# Fitting a nanobody to a Xenorhabdus phosphopantetheine-binding protein

A histidine at the end of a helix, with a phenylalanine beside it, marked our site on a phosphopantetheine-binding protein from Xenorhabdus. All the structures and binding outcomes here came from computation, and none was measured.

The target, possibly one domain of the protein: QETSFARESYVAPEGEVEEQMAALWSALLGIGQVGRHDDFFALGGHSLRAIRLINLVQQHFAVHIELSRLFRHSTLTDFSRQVLLAVLTNEFNSDELNELVSTRGENYE

The starting nanobody: QVQLQESGGGLVQAGGSLRLSCAVSGITSGGYNAYWYRQAPGKQRELVAIIVLGSTTMYADSAKGRFTISRDNTKNTVYLQMDNLKPEDTAVYYCNARYLGTAYWGQGTQVTVSS

Computed backbone of the complex, before any changes:
């Protein structure tokens, strides 16, 4: 009674950071569900996708996080912990926060 | 599909208070992080407040101690409580939600603080 990635054999994300991270991984990788023990690279995350993930994570959580953190902590739960630590230690990405990222030609249509 | 609607702006005397609301639809309340920005005439848009992971907040220096960002997950609404308002706070205030790495913006609500 197993389906593809939406199976009971996966272990669901635990807590808000993991839930948000799983949604990011799912959207980026084009897969249904991401379990907390799933490995980004085992799910088809190659280095270009890793760079994309870091950009998405930094925009989504407003934090600075090095790409090397993903390579060293590549499961959903481990990488989510890295992001949570960045949030809790106020490692916000000040360049992203202070840019007028959407003012030119994107200002609400 | 994702829509943000700001409300609660208006004219207020210096020293007064306003609470801005940002009603969010098209995404669930646990799936996005929220920001308030403001833009005064002739100035660049600037960050005012952040709420990330439901309860972690950060404020621009100009807002610290006077403004409080919060959210109500049952109403899927983000708030900015602005106290001790000053004429320098006059601006259009924008709600911003970041969902799946994409930024969504409201149309803004005008706040005018008279001396």
């Amino acid at each position: 009674q197993e389906t593809s990635f939406a199976r009971e054999s996966y272990v669901a994300p635990e807590g808000e950071v993991e839930e948000q991270m799983a949604a990011l991984w799912s959207a980026l990788l084009g897969i249904g569900q991401v379990g907390r023990h799933d490995d980004f690279f085992a799910l088809g995350g190659h280095s270009l996708r890793a760079i994309r993930l870091i950009n998405l994570v930094q925009q989504h959580f407003a934090v600075h996080i090095e790409l090397s953190r993903l390579f060293r902590h590549s499961t959903l739960t481990d990488f989510s912990r890295q992001v949570l630590l960045a949030v809790l230690t106020n490692e916000f990405n000040s360049d992203e926060l202070n840019e007028l990222v959407s003012t030119r030609g994107e200002n609400y249509e | 599909q994702v829509q943000l609607q700001e409300s609660g702006g208006g004219l207020v005397q210096a020293g007064g208070s306003l609470r801005l609301s940002c009603a969010v639809s098209g995404i669930t309340s646990g799936g996005y992080n929220a920001y308030w920005y403001r833009q005064a005439p002739g100035k660049q848009r600037e960050l005012v407040a952040i709420i990330v992971l439901g309860s972690t907040t950060m404020y621009a220096d100009s807002a610290k101690g006077r403004f409080t960002i919060s959210r109500d997950n049952t109403k899927n609404t983000v708030y900015l409580q602005m106290d001790n308002l000053k004429p320098e706070d006059t601006a259009v205030y924008y709600c911003n939600a970041r969902y799946l790495g994409t930024a969504y913006w409201g149309q803004g609500t005008q706040v005018t603080v008279s001396s």

Numbering ran sequentially along each chain, not by an antibody scheme, making that histidine H60. Initially, binder N33, R98 and L100 hydrogen-bonded to it, while the CDR2 loop lay against target F61 and V87. Each candidate was made from the best design so far and compared with it.

## M to K at position 58

The calculation favored M to K at position 58, and we carried it forward. In CDR2, methionine had rested on target F92. The pose shifted, and lysine lay against target L97 and hydrogen-bonded to the backbone of target A62. Binder Y35 and L47 also reached target V101, so the benefit may have extended beyond lysine's own contacts.

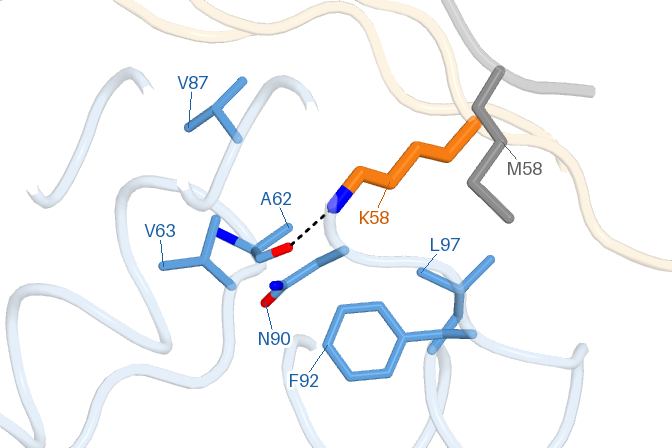
M to K at position 58 near target A62, F92 and L97, with the old side chain gray, the new orange and target residues blue. Throughout, dashed lines are the polar contacts of just the one model drawn; the text goes by what most predictions agree on, which may be fewer bonds.

## K to W at position 58

With K to W at position 58, predicted binding was weaker, so lysine stayed. No reliable pose emerged. The rigid ring probably could not reproduce lysine's flexible reach to target L97 and the A62 backbone.

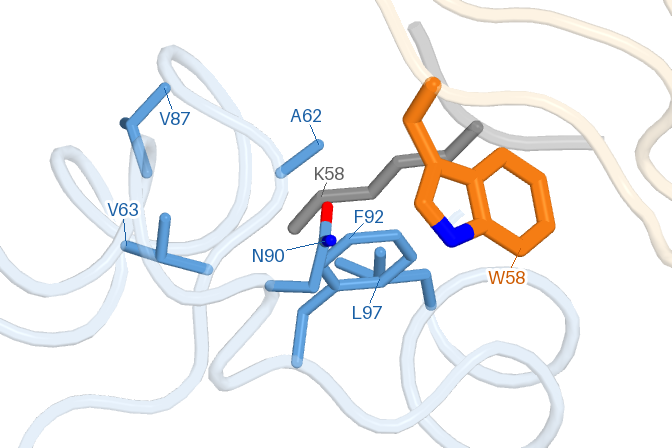
K to W at position 58, with target A62, F92 and L97.

## G to D at position 30

G to D at position 30 left predicted binding about the same and was not kept. This CDR1 aspartate approached the like charge of target E19, but the backbone hydrogen bond to target Q20 survived.

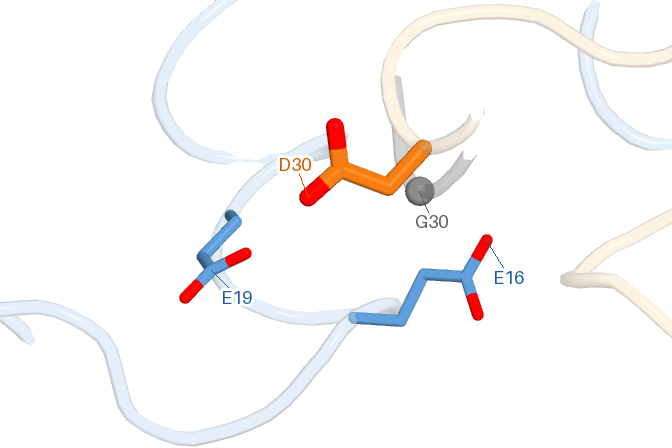
G to D at position 30, beside target E16 and E19.

## G to L at position 101

Predicted binding was stronger with G to L at position 101, which joined K58 in the best design so far. This CDR3 glycine had only grazed the target's tail, around Y108. Leucine reached target A27 and L56, plausibly burying nonpolar surface that glycine could not cover.

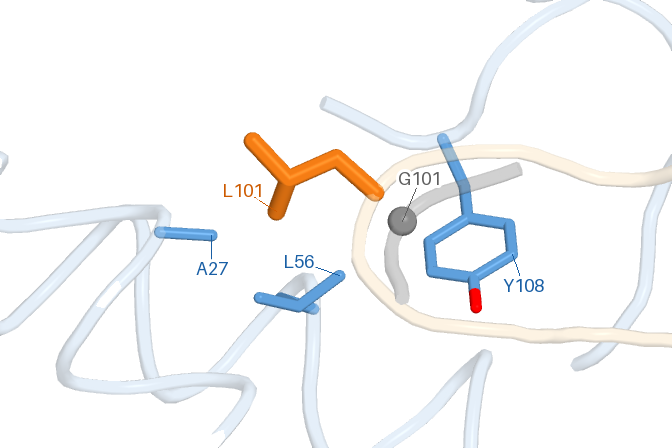
G to L at position 101, with target A27, L56 and Y108.

## R to T at position 98

R to T at position 98 was disfavored by the calculation and dropped. From CDR3, arginine had lain against target V101 and hydrogen-bonded to its backbone. Threonine, apparently too short to span that distance, merely brushed target H60.

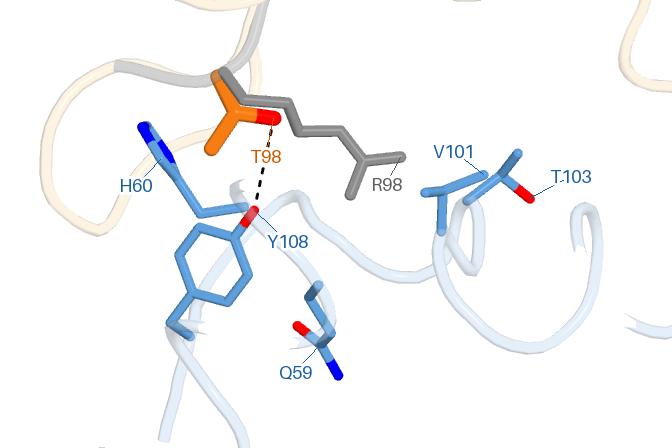
R to T at position 98, near target H60 and V101.

## T to I at position 102

T to I at position 102 weakened predicted binding, and threonine remained. Both CDR3 residues scarcely met target Y108, and binder I50 even gained contact with target L97. The contacts did not explain this result.

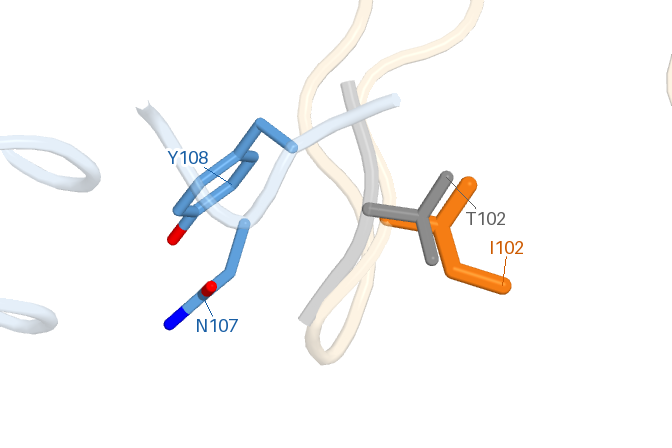
T to I at position 102, beside target N107 and Y108.

## L to Y at position 53

The calculation strongly disfavored L to Y at position 53, so leucine stayed. It had nestled among target E16, V17, F61 and V87, whereas this candidate could not be placed with confidence. A large ring with a polar tip may have fitted that mostly nonpolar hollow poorly.

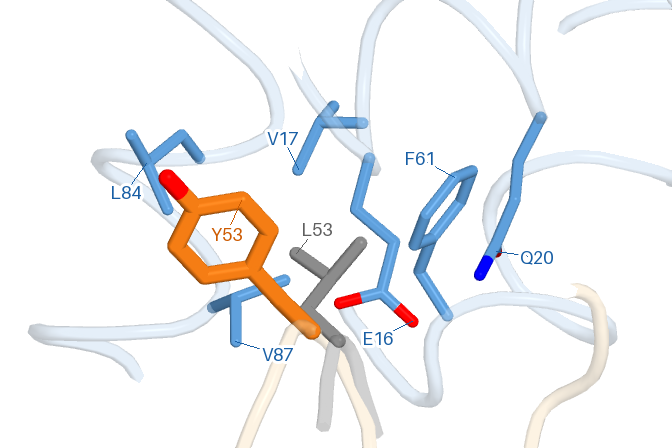
L to Y at position 53, among target E16, V17, F61 and V87.

## V to A at position 52

Predicted binding was far weaker after V to A at position 52, which was discarded. This CDR2 valine had touched target F61, and the alanine candidate had no dependable pose. Trimming the branched side chain probably removed support against that ring.

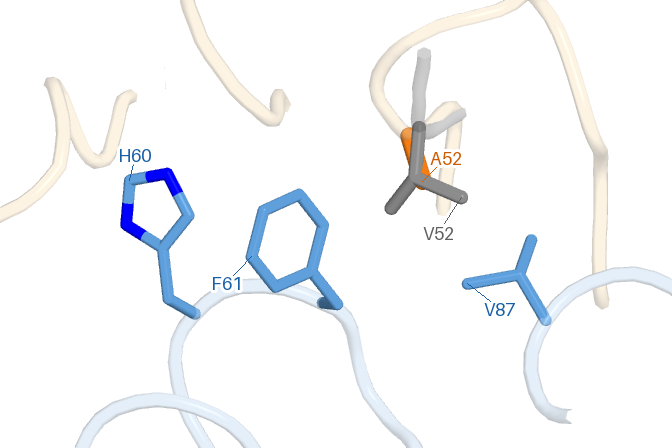
V to A at position 52, overlaid on the earlier pose with target H60, F61 and V87.

## Y to T at position 32

Y to T at position 32 gave weaker predicted binding and was set aside. Either CDR1 residue only skimmed the target near Q20. Binder W105 lost contact with target T103, hinting at an indirect effect, but the cause remained unclear.

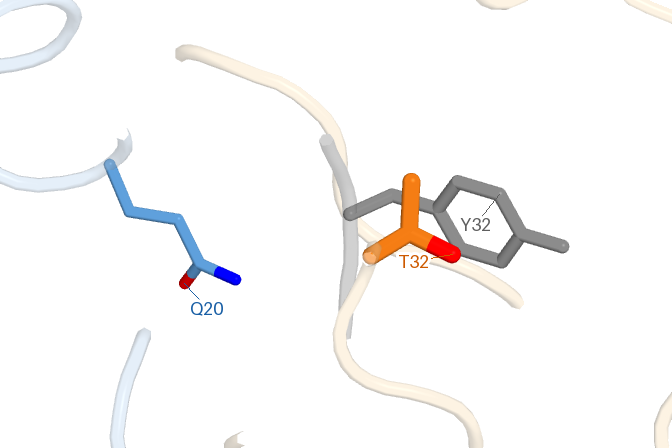
Y to T at position 32, beside target Q20.

## L to M at position 53

L to M at position 53 made predicted binding much weaker, and leucine again remained. Methionine kept target V17, F61 and V87, lost E16, and added V83 and L84. Together with tyrosine, it suggested that this hollow preferred leucine's compact, branched shape to a longer reach.

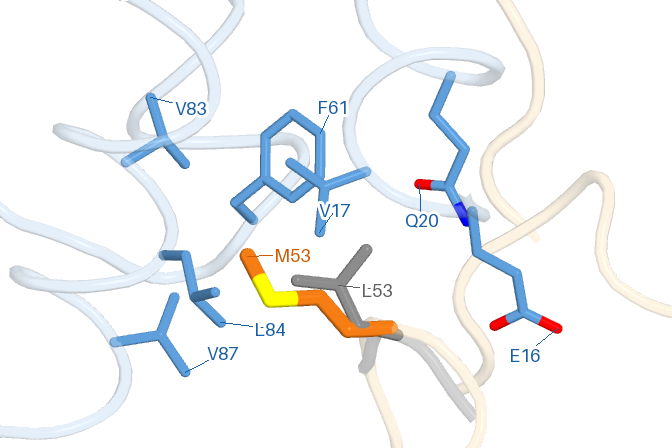
L to M at position 53, among target V17, F61, V83, L84 and V87.

## Y to F at position 35

Y to F at position 35 was strongly favored by the calculation and was carried forward with K58 and L101. Removing this CDR1 hydroxyl sacrificed hydrogen bonds to the backbone of target Q59 and H60, while the ring stayed against target V101. Binder I50 and V52 regained contact with target L97 and V87, respectively. Perhaps those bonds had not repaid the cost of stripping water from the hydroxyl, or its removal let the surfaces settle together.

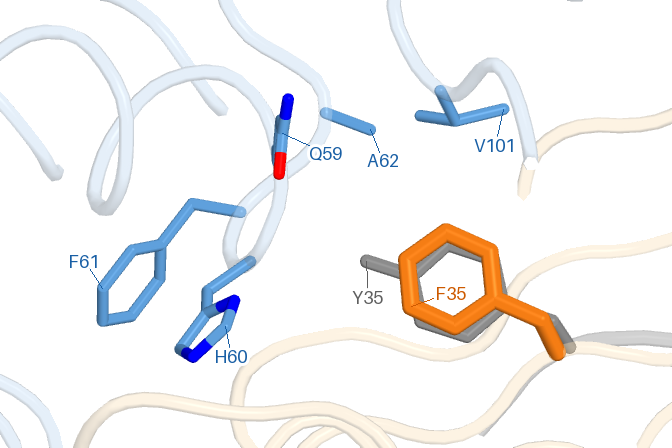
Y to F at position 35, with target Q59, H60 and V101.

## N to D at position 33

N to D at position 33 was rejected, with far weaker predicted binding. In CDR1, asparagine had touched target F61 and hydrogen-bonded to target Q20 and the H60 backbone. Aspartate yielded no trustworthy pose, possibly because it replaced a hydrogen-bond donor with a charge that was costly to bury.

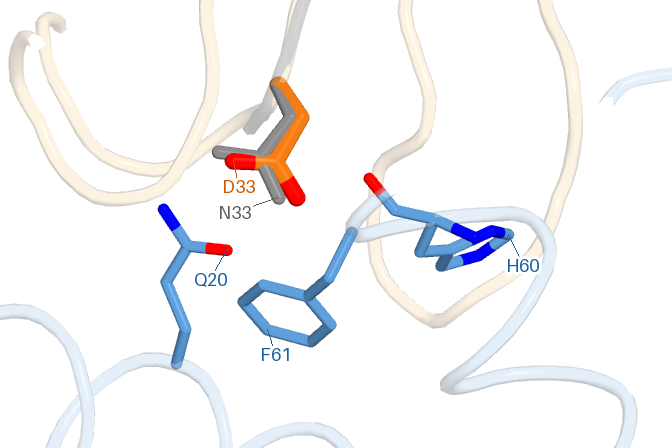
N to D at position 33, overlaid on the earlier pose with target Q20, H60 and F61.

## G to R at position 30

The calculation was indifferent to G to R at position 30, so glycine stayed. Arginine touched target E16 and formed a salt bridge with target E19. Neither charge had mattered here, perhaps because the position was exposed and its backbone bond to target Q20 persisted.

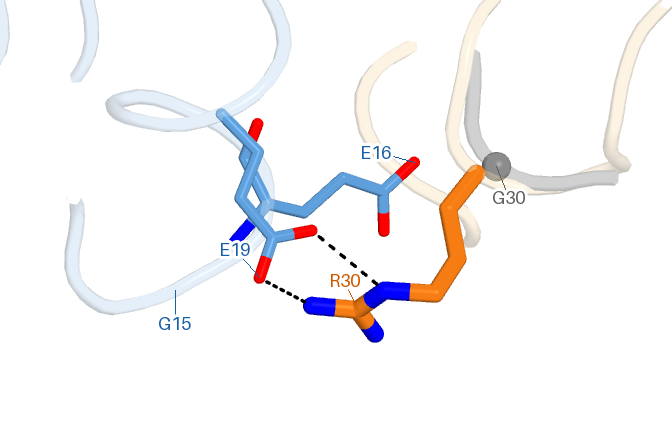
G to R at position 30, near target G15, E16 and E19.

## T to I at position 56

Predicted binding hardly moved with T to I at position 56, which was not adopted. This CDR2 isoleucine kept target V87 and added L88. However, binder I50 lost target L97 and binder L53 lost target V87, so gains and losses may have cancelled.

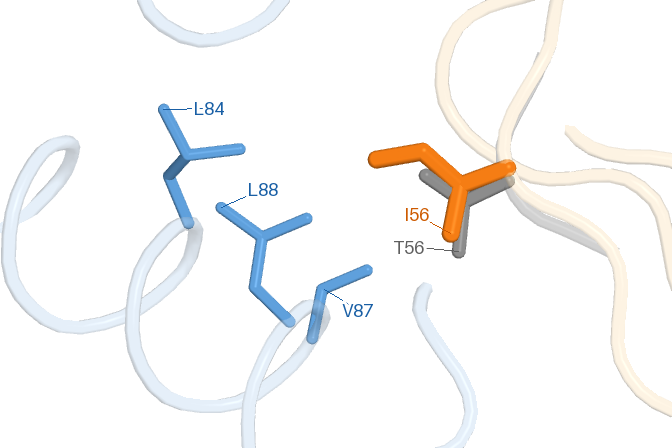
T to I at position 56, with target L84, V87 and L88.

## G to A at position 54

G to A at position 54 was neutral in the calculation, and glycine remained. The hydrogen bond to target E16 came from the CDR2 backbone and survived the added methyl group, although binder R71 lost its salt bridge to that glutamate.

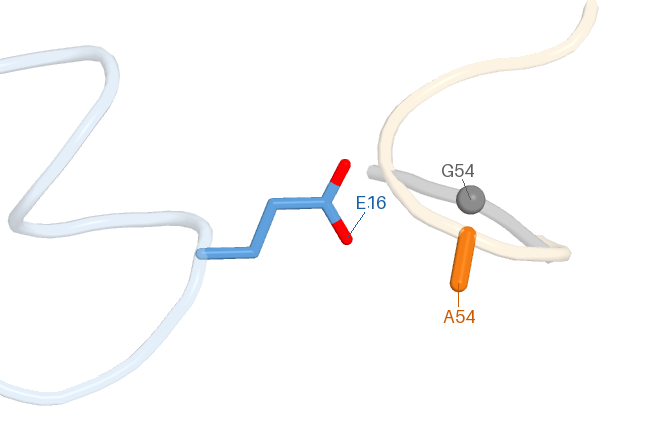
G to A at position 54, beside target E16.

## G to N at position 31

G to N at position 31 made no appreciable difference to predicted binding and was left behind. Both CDR1 residues only grazed target Q20, so the new amide apparently found no useful partner.

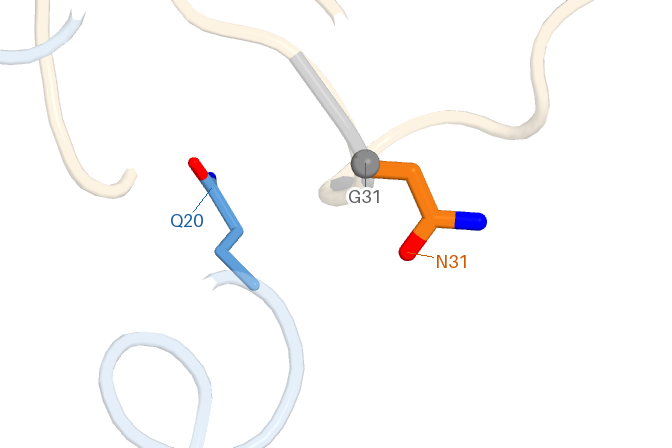
G to N at position 31, near target Q20.

## L to M at position 100

After L to M at position 100, predicted binding was similar, so leucine stayed. Methionine kept target A27 but lost A23 and the backbone bond to target H60. New contacts from binder R98 to target Y108 and binder L101 to target L56 may have compensated.

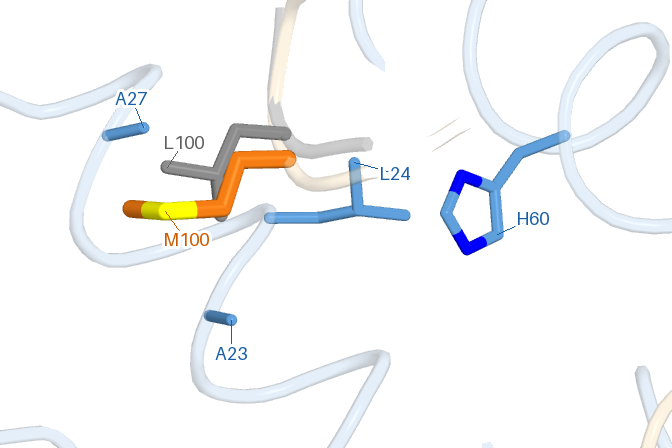
L to M at position 100, with target A23, L24, A27 and H60.

## I to W at position 50

The calculation disfavored I to W at position 50, and isoleucine was retained. Both CDR2 residues met target A62 and L97, but tryptophan's bulk seemed to disturb its neighbors. Despite new contacts elsewhere, binder F35 lost target V101, and binder K58 lost its bond to target A62.

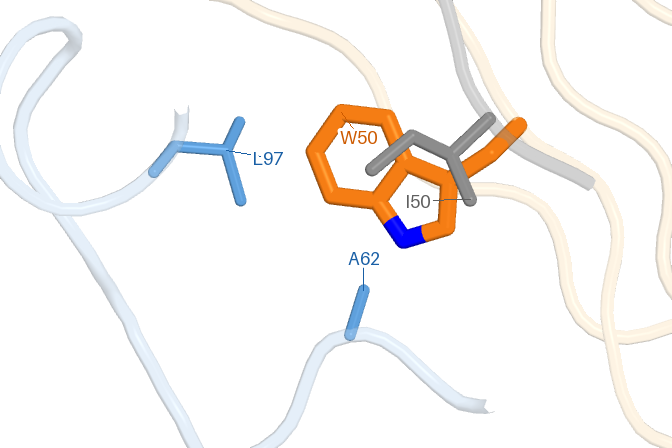
I to W at position 50, beside target A62 and L97.

## What this target asked of a binder

The best design overall carried three substitutions: M to K at position 58, G to L at position 101 and Y to F at position 35. Its predicted binding was far stronger than the starting nanobody's, and its interface was modelled with confidence.

The final sequence: QVQLQESGGGLVQAGGSLRLSCAVSGITSGGYNAFWYRQAPGKQRELVAIIVLGSTTKYADSAKGRFTISRDNTKNTVYLQMDNLKPEDTAVYYCNARYLLTAYWGQGTQVTVSS

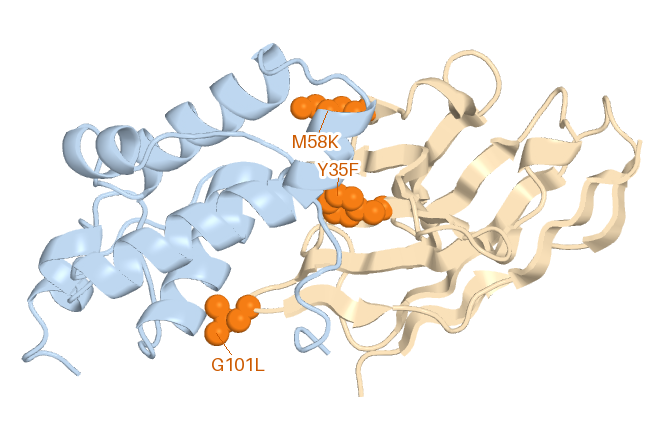
The whole final complex, with the target pale blue, the binder pale orange and side chains differing from the start as orange spheres.

The predictions favored closely fitted nonpolar side chains: binder V52 and L53 against target F61 and V87, binder I50 against target A62 and L97, and binder F35 against target V101. They also favored leucine at binder position 101, which finally rested on target A27 and L28.

The preferred polar residues could donate hydrogen bonds to the target's backbone: neutral binder N33 to target H60, and the long binder K58 and R98 to target A62 and V101, respectively.

In the binder, the calculations argued against tryptophan at 50 or 58, tyrosine or methionine at 53, shortening 52 or 98, a negative charge at 33 and the hydroxyl at 35. Threonine at 32 and isoleucine at 102 were also disfavored, for unclear reasons. The substitutions tried at 30, 31, 54, 56 and 100 brought no predicted gain, even when one added a salt bridge.